Engineer: How does a nanobody grip a helical surface where greasy leucines lie among polar and charged side chains? That is the problem at this site on a STAS domain-containing protein from an unclassified Embleya.

The target is: MYSCPSFTVTTVLAASSAVITVSGEIDVDAVPELEFALDRCLDQRSGVIRLDLGAVRFCDCAGLSALLRARLRAYGLGSTLLLHDVPPAVARLLTLTETDELFERRVAAA

The starting nanobody, numbered sequentially along its chain, is: DVQLQASGGGSVQAGGSLRLSCVASQNLSRFKIVGWYRQVPGSQRERVALIIVDLAILAGSVEGRFTISRDNAKNSIYLQMNNLKPEDSAVYYCRAANPNDYWGQGTQVTVSS

Folding the sequences together gives this model.
């Protein structure tokens, strides 16, 4: 059960794709619900999963770890996880940890 | 403030192994990000391995050969380096962050022929 309006996640599943929209704060309390949504999409073998982060206002290391875990798992299963509309709160952590290369490498389809 | 002391570097033949250690002066468990970086003279420092909370991330060039771990009881961060190659030669630096950065002094790894 998530806290009041500090975190929400909604998922739209299609035949071969999914869109997950996240808002609020991605911290340790949000991780279980976020990972459950991602696991649903991965379990159904969505070929492309779009994770919309545009309404995320806060992300800590627990949140970053969950996002990176999901991206690595998707790659291992042959799914594409796209981080869409990445806000400053998430981008800063990716830069600080120098893990943005994982994102760019997985997005580049050449 | 925390002080990080790196050790375990040295010279080894290609195919060999080394284990790097980094000891923190205070309780390591408060640091959510720990890792190892390396630098060859004239190049920028590059990430080798990181633990973010409970997730280990390895550089592609060392995946399958290196393992990062931490032991909070010993305030230590380790890098096990197997099947070493000449291109792994560098000064290796440990890092701990929460999120302020703290860096070790470096330990030289030299892999020959």
């Amino acid at each position: 059960m998530y806290s009041c309006p500090s975190f929400t996640v909604t998922t739209v599943l299609a035949a071969s794709s999914a869109v997950i929209t996240v808002s609020g704060e991605i911290d340790v309390d949000a991780v279980p619900e976020l990972e459950f949504a991602l696991d649903r999409c991965l379990d159904q073998r969505s070929g492309v999963i779009r994770l919309d982060l545009g309404a995320v206002r806060f992300c800590d290391c627990a949140g970053l770890s969950a996002l990176l875990r999901a991206r690595l798992r998707a790659y291992g299963l042959g799914s594409t996880l796209l981080l869409h509309d990445v806000p400053p709160a998430v981008a800063r952590l990716l830069t600080l940890t120098e893990t943005d290369e994982l994102f760019e490498r997985r997005v580049a389809a050449a | 403030d925390v002080q990080l002391q790196a050790s375990g570097g040295g010279s080894v033949q290609a195919g060999g192994s080394l284990r790097l250690s980094c000891v923190a002066s205070q309780n390591l468990s408060r640091f959510k990000i720990v890792g190892w970086y390396r630098q060859v003279p004239g190049s920028q420092r590059e990430r080798v391995a990181l633990i973010i909370v409970d997730l280990a991330i390895l550089a592609g060039s060392v995946e399958g050969r290196f393992t990062i771990s931490r032991d909070n009881a010993k305030n230590s961060i380790y890098l096990q380096m197997n099947n070493l190659k000449p291109e792994d030669s560098a000064v290796y630096y440990c890092r701990a962050a929460n999120p302020n950065d703290y860096w070790g002094q470096g330990t030289q790894v030299t892999v020959s022929s």

Analyst: It has to cover nonpolar surface without stranding polar groups. All structures and binding outcomes here are computed, with no experiment behind them.

Engineer: I'm tempted to skip the binder variant with I to E at position 52, V to I at 53, L to M at 55 and P to T at 99. Would I miss a better binder?

Analyst: No, predicted binding falls sharply. No reliable pose emerges. Binder I52 normally lies against target L64, S65 and T97, where burying a charge may be costly, but four substitutions share the result.

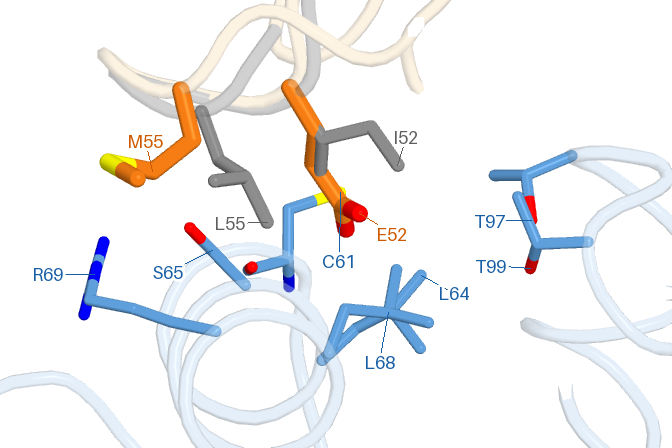
I to E at 52 and L to M at 55, overlaid on the earlier pose, with old side chains gray, new ones orange, and target residues including L64, S65 and L68 blue. In every panel, a dashed line is a polar contact in that particular model; only those that persist from model to model count as bonds in the text.

Engineer: How does I to L at position 52, V to I at 53, D to R at 54 and P to F at 99 compare with the start?

Analyst: It falls far short in predicted affinity, again without a dependable pose. Binder D54 forms a salt bridge with target R69, so arginine could turn attraction into repulsion.

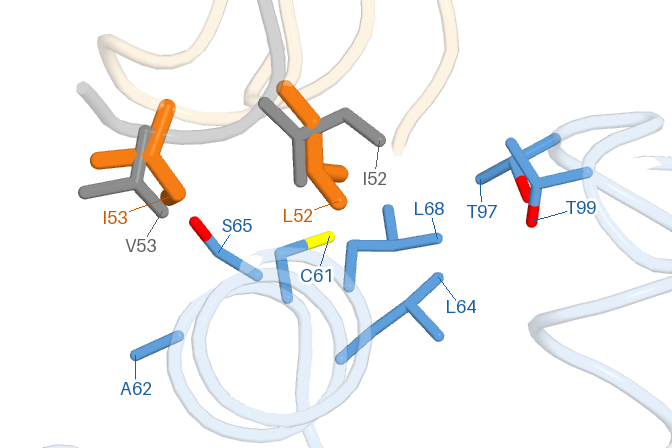
I to L at 52 and V to I at 53, near target C61, L64 and S65.

Engineer: Should K to G at position 32 and N to D at 98 change binding?

Analyst: Yes, for the better, as modelled. Binder G32 largely lets go of target C61, while D98, unlike the asparagine, rests on C61 and forms a salt bridge with target R92. That charge pair plausibly helps. Both substitutions enter the working design.

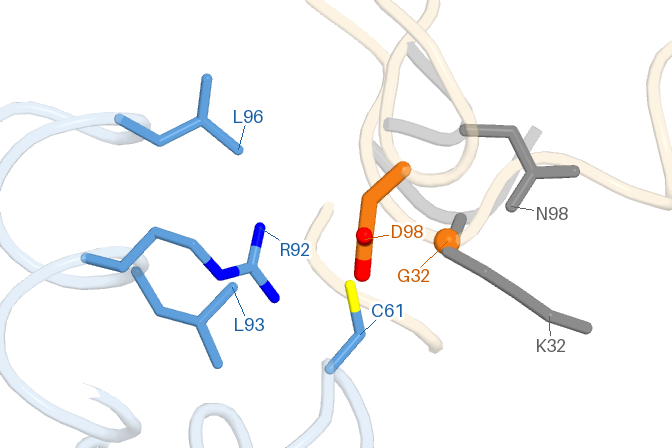
N to D at 98 and K to G at 32, near target C61 and R92.

Engineer: With D to T at position 54 and R to S at 95, does it hold differently?

Analyst: Yes, its predicted hold weakens. Binder T54 loses the salt bridge to target R69, and S95 loses the hydrogen bond to the target's L96 backbone. Either loss could matter.

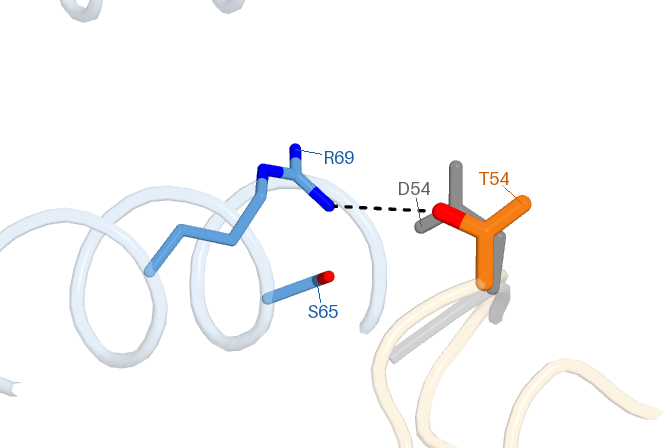
D to T at 54, near target S65 and R69.

Engineer: Do L to S at position 55 and D to L at 98 hurt?

Analyst: Yes, computed binding suffers. Binder S55 trades packing on target L68 and L72 for a hydrogen bond to S65. Binder L98 still meets target C61 but cannot pair with R92.

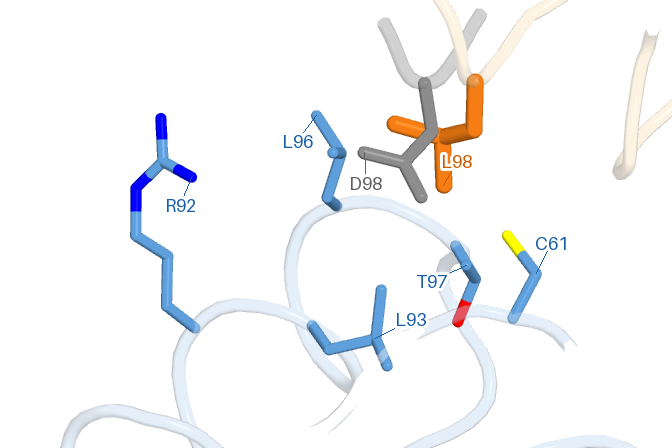
D to L at 98, near target C61 and R92.

Engineer: Would dropping L to V at position 55 with A to I at 56 mean missing a better binder?

Analyst: Yes, predicted binding improves, and both join the working design. Binder V55 touches target S65 and L68 but leaves L72, and I56 makes no lasting contact. Binder I52 gains target L68 while losing its hydrogen bond to S65, and binder R47 gains one to the target's T97 backbone. These mixed shifts offer no clear explanation.

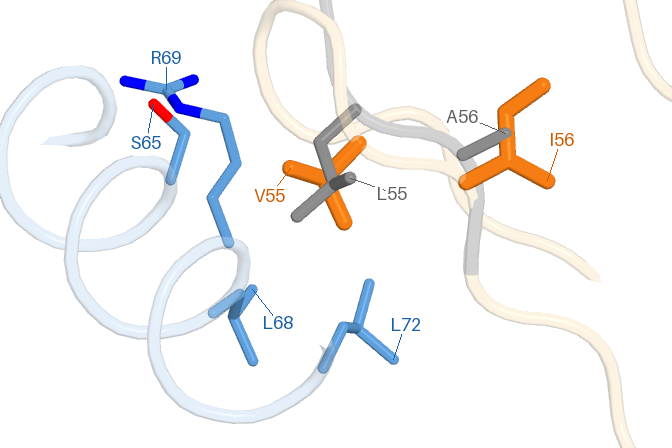
L to V at 55 and A to I at 56, near target S65, L68 and L72.

Engineer: How does V to S at position 53 with V to N at 55 compare?

Analyst: It trails the working design in predicted affinity. Binder S53 keeps target C61 but loses S65, and binder N55 swaps packing on target S65 and L68 for a hydrogen bond to the S65 backbone. That bond may not repay the lost nonpolar contact.

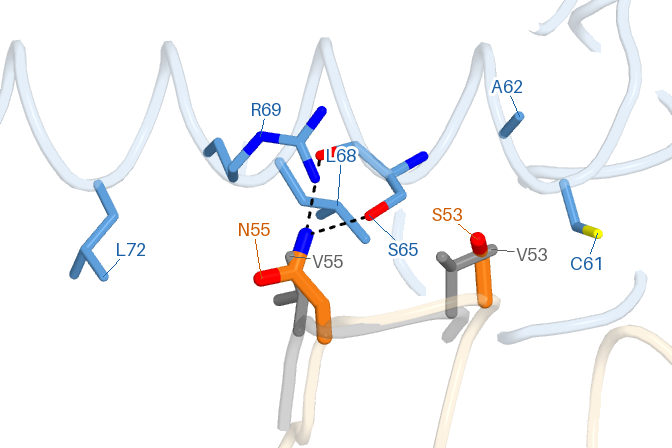
V to N at 55 and V to S at 53, near target C61, S65 and L68.

Engineer: Should I expect R to K at position 30, V to L at 34, V to F at 55 and I to L at 57 to leave binding intact or change it?

Analyst: Change it for the better, by prediction. The ring of binder F55 spans target S65, L68, R69 and L72, and binder L57 settles against target L102. Binder K30 and L34 make no steady contact. Fuller coverage of the leucines probably helps, though no substitution is isolated. All four carry forward.

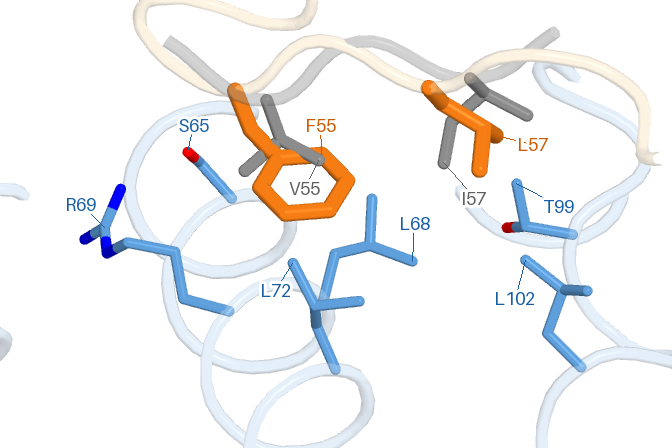
V to F at 55 and I to L at 57, near target L68, L72 and L102.

Engineer: If we swap in G to D at position 32, V to Y at 53, F to L at 55 and R to L at 95, does the grip change?

Analyst: Yes, the modelled grip is far weaker. Binder D32 touches target C61 and Y53 adds target A62 and S65, but L55 gives up target R69 and L72, and L95 loses the backbone bond to target L96. The additions apparently cannot compensate.

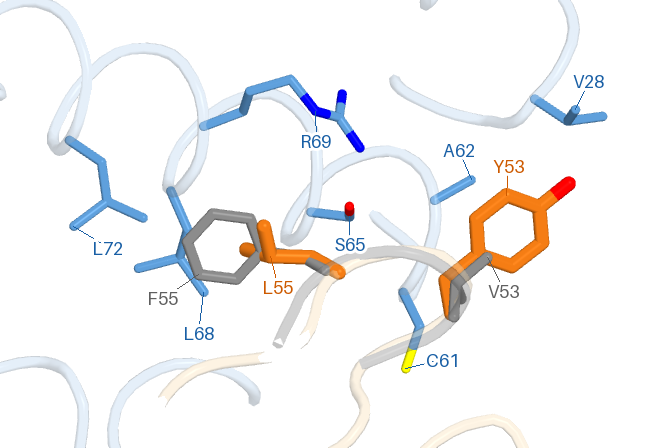
F to L at 55 and V to Y at 53, near target A62, R69 and L72.

Engineer: Does F to L at position 55 with L to Y at 57 hurt?

Analyst: Yes, severely, in the prediction. Binder Y57 keeps target L102, while L55 again misses target R69 and L72. Losing the ring's reach is a plausible cause, though tyrosine's bulk may contribute.

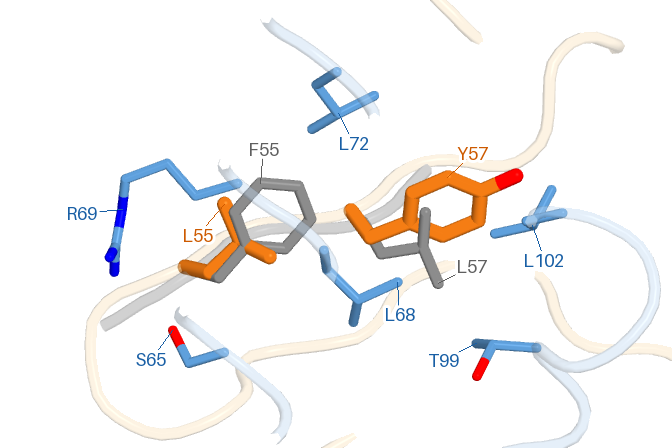
F to L at 55 and L to Y at 57, near target R69, L72 and L102.

Engineer: Would I lose a better binder by discarding I to H at position 33 with D to F at 98?

Analyst: No, predicted binding drops steeply. Binder H33 keeps target T97 but loses C61 and L96. Binder F98 touches more residues yet forfeits the salt bridge to target R92, and binder L50 and I52 both leave target T97.

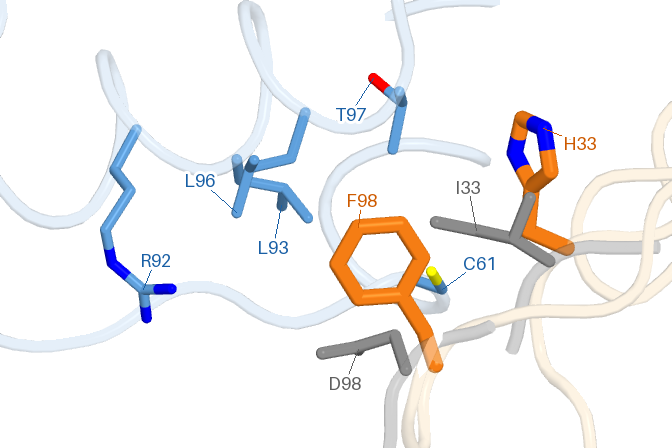
D to F at 98 and I to H at 33, near target R92, L96 and T97.

Engineer: Where does V to Q at position 53 with R to L at 95 stand?

Analyst: Below the working design in computed affinity. Binder Q53 adds target A62, and L95 leans on target L96, but its side chain cannot donate arginine's hydrogen bond. Binder D54 also loses its bond to target S65, and new bonds elsewhere seem insufficient.

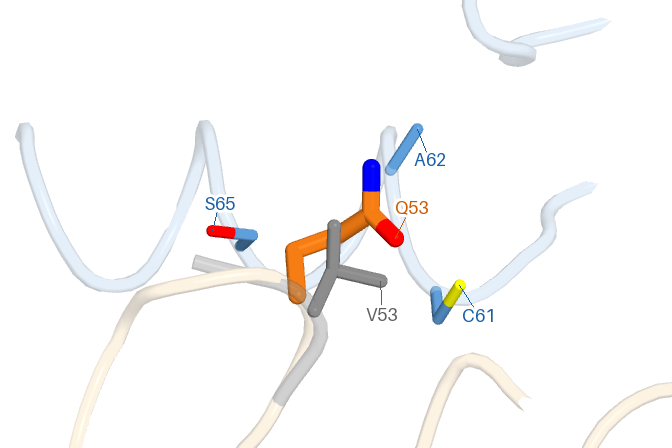
V to Q at 53, near target C61, A62 and S65.

Engineer: Will I to S at position 52 and V to S at 53 alter binding?

Analyst: Yes, it is predicted to be much worse, with no trustworthy pose. Small polar serines probably cannot replace the packing against target C61, L64 and T97. Serine at binder position 53 allows a pose in an earlier variant, which casts suspicion on 52.

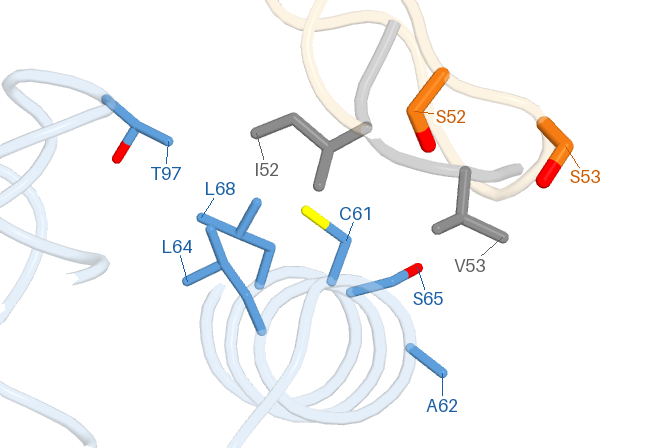
I to S at 52 and V to S at 53, near target C61, L64 and T97.

Engineer: Does it hold differently with I to M at position 33 and D to V at 98?

Analyst: Yes, it loses hold in the model. Binder M33 retains only target T97. Binder V98 covers target C61, L93 and L96 but has no charge for R92, suggesting that nonpolar contact is a poor trade here.

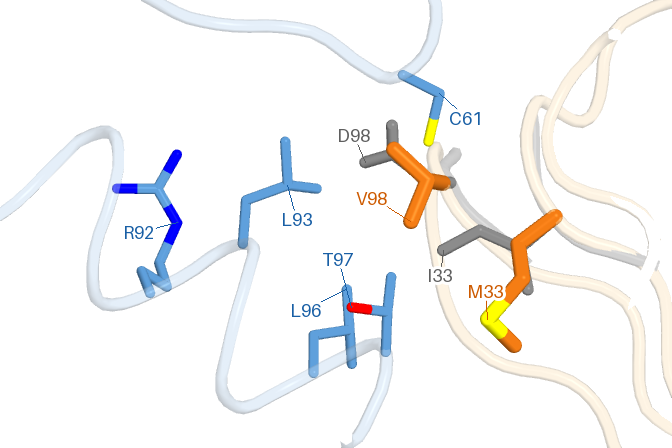
D to V at 98 and I to M at 33, near target C61, R92 and T97.

Engineer: Is there harm in I to L at position 33 with L to M at 57?

Analyst: Yes, predicted binding declines. Binder L33 loses target C61, and M57 shifts from target L102 to T99. Both remain hydrophobic, so shape seems to matter.

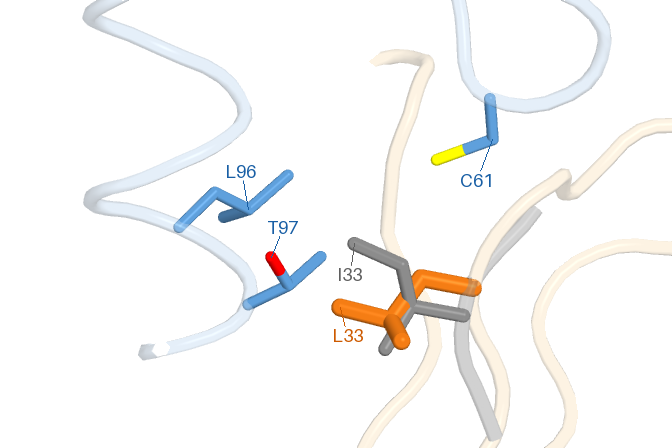
I to L at 33, near target C61, L96 and T97.

Engineer: If I set aside I to Y at position 33 with V to I at 53, do I miss an improvement?

Analyst: No, expected binding is far poorer. Binder I53 adds target A62 and S65, but Y33 keeps only target T97. The ring may fit badly where isoleucine also reaches target C61 and L96.

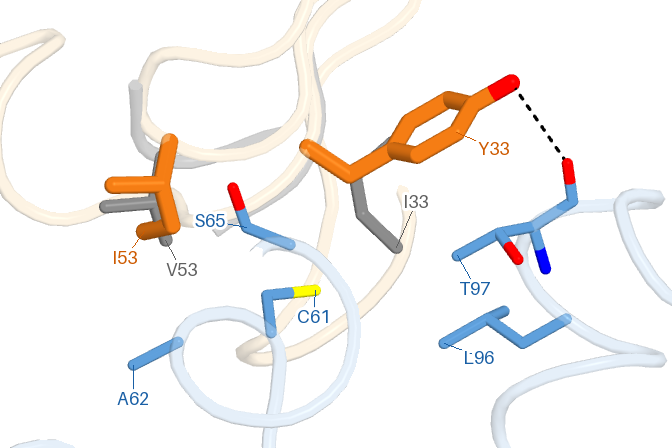
V to I at 53 and I to Y at 33, near target C61, L96 and T97.

Engineer: How does F to E at position 55 with R to W at 95 measure up?

Analyst: Far below the working design in predicted affinity. With no credible pose, I can only infer that a charge suits the target's leucines poorly, or that tryptophan cannot reproduce arginine's bond to target L96.

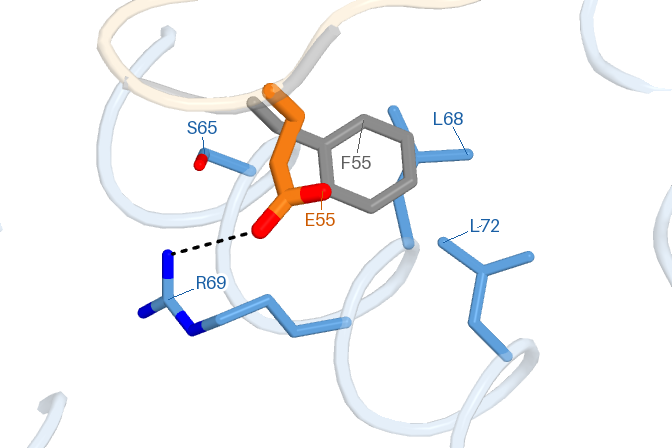
F to E at 55, near target L68, R69 and L72.

Engineer: Should G to N at position 32, L to N at 50, F to L at 55 and D to Q at 98 change binding?

Analyst: Yes, greatly for the worse, as computed. Binder N32 gains target C61, but N50 only grazes target T97, L55 loses target S65, and neutral Q98 lacks the salt bridge to target R92. The blame cannot be divided.

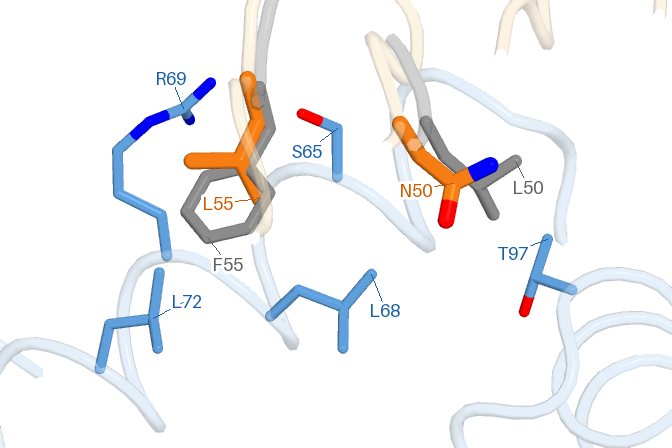
F to L at 55 and L to N at 50, near target S65, L68 and T97.

Engineer: With D to V at position 54 and F to V at 55, is the hold any different?

Analyst: Yes, the predicted hold is much weaker. Binder V54 loses both the hydrogen bond to target S65 and the salt bridge to R69, while the shorter V55 misses target L72.

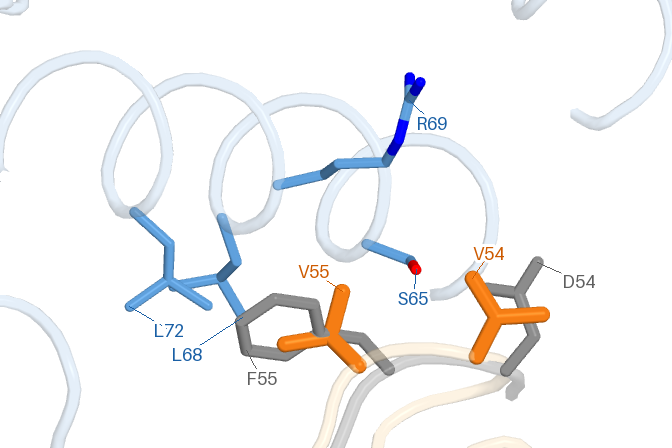
F to V at 55 and D to V at 54, near target S65, R69 and L72.

Engineer: Which design comes out best?

Analyst: The working design with K30, G32, L34, F55, I56, L57 and D98, whose confidently modelled interface is predicted to bind far better than the start.

Its sequence is: DVQLQASGGGSVQAGGSLRLSCVASQNLSKFGILGWYRQVPGSQRERVALIIVDFILLAGSVEGRFTISRDNAKNSIYLQMNNLKPEDSAVYYCRAADPNDYWGQGTQVTVSS

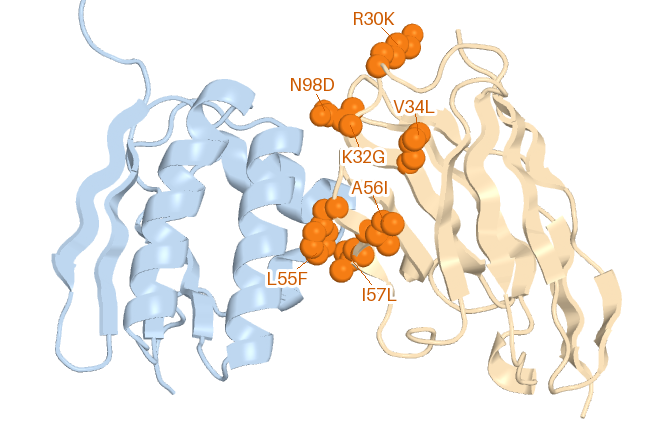
The final complex, with the target pale blue, the binder pale orange, and side chains that differ from the start as orange spheres.

Engineer: What does this target want from a binder?

Analyst: The predictions favor closely fitted hydrophobic side chains: binder I33, L50 and I52 around target T97, V53 on target C61, F55 across target S65, L68, R69 and L72, and L57 on target L102. They also favor acidic binder D54 and D98 opposite target R69 and R92, and binder R47 and R95 donating hydrogen bonds to the target backbone from L96 to E98.

Since the substitutions come in groups, individual preferences remain inferences. Still, the predictions argue against reshaping the binder's isoleucines at 33 and 52, putting a smaller or polar residue in place of F55, removing either aspartate's charge, or giving up R95.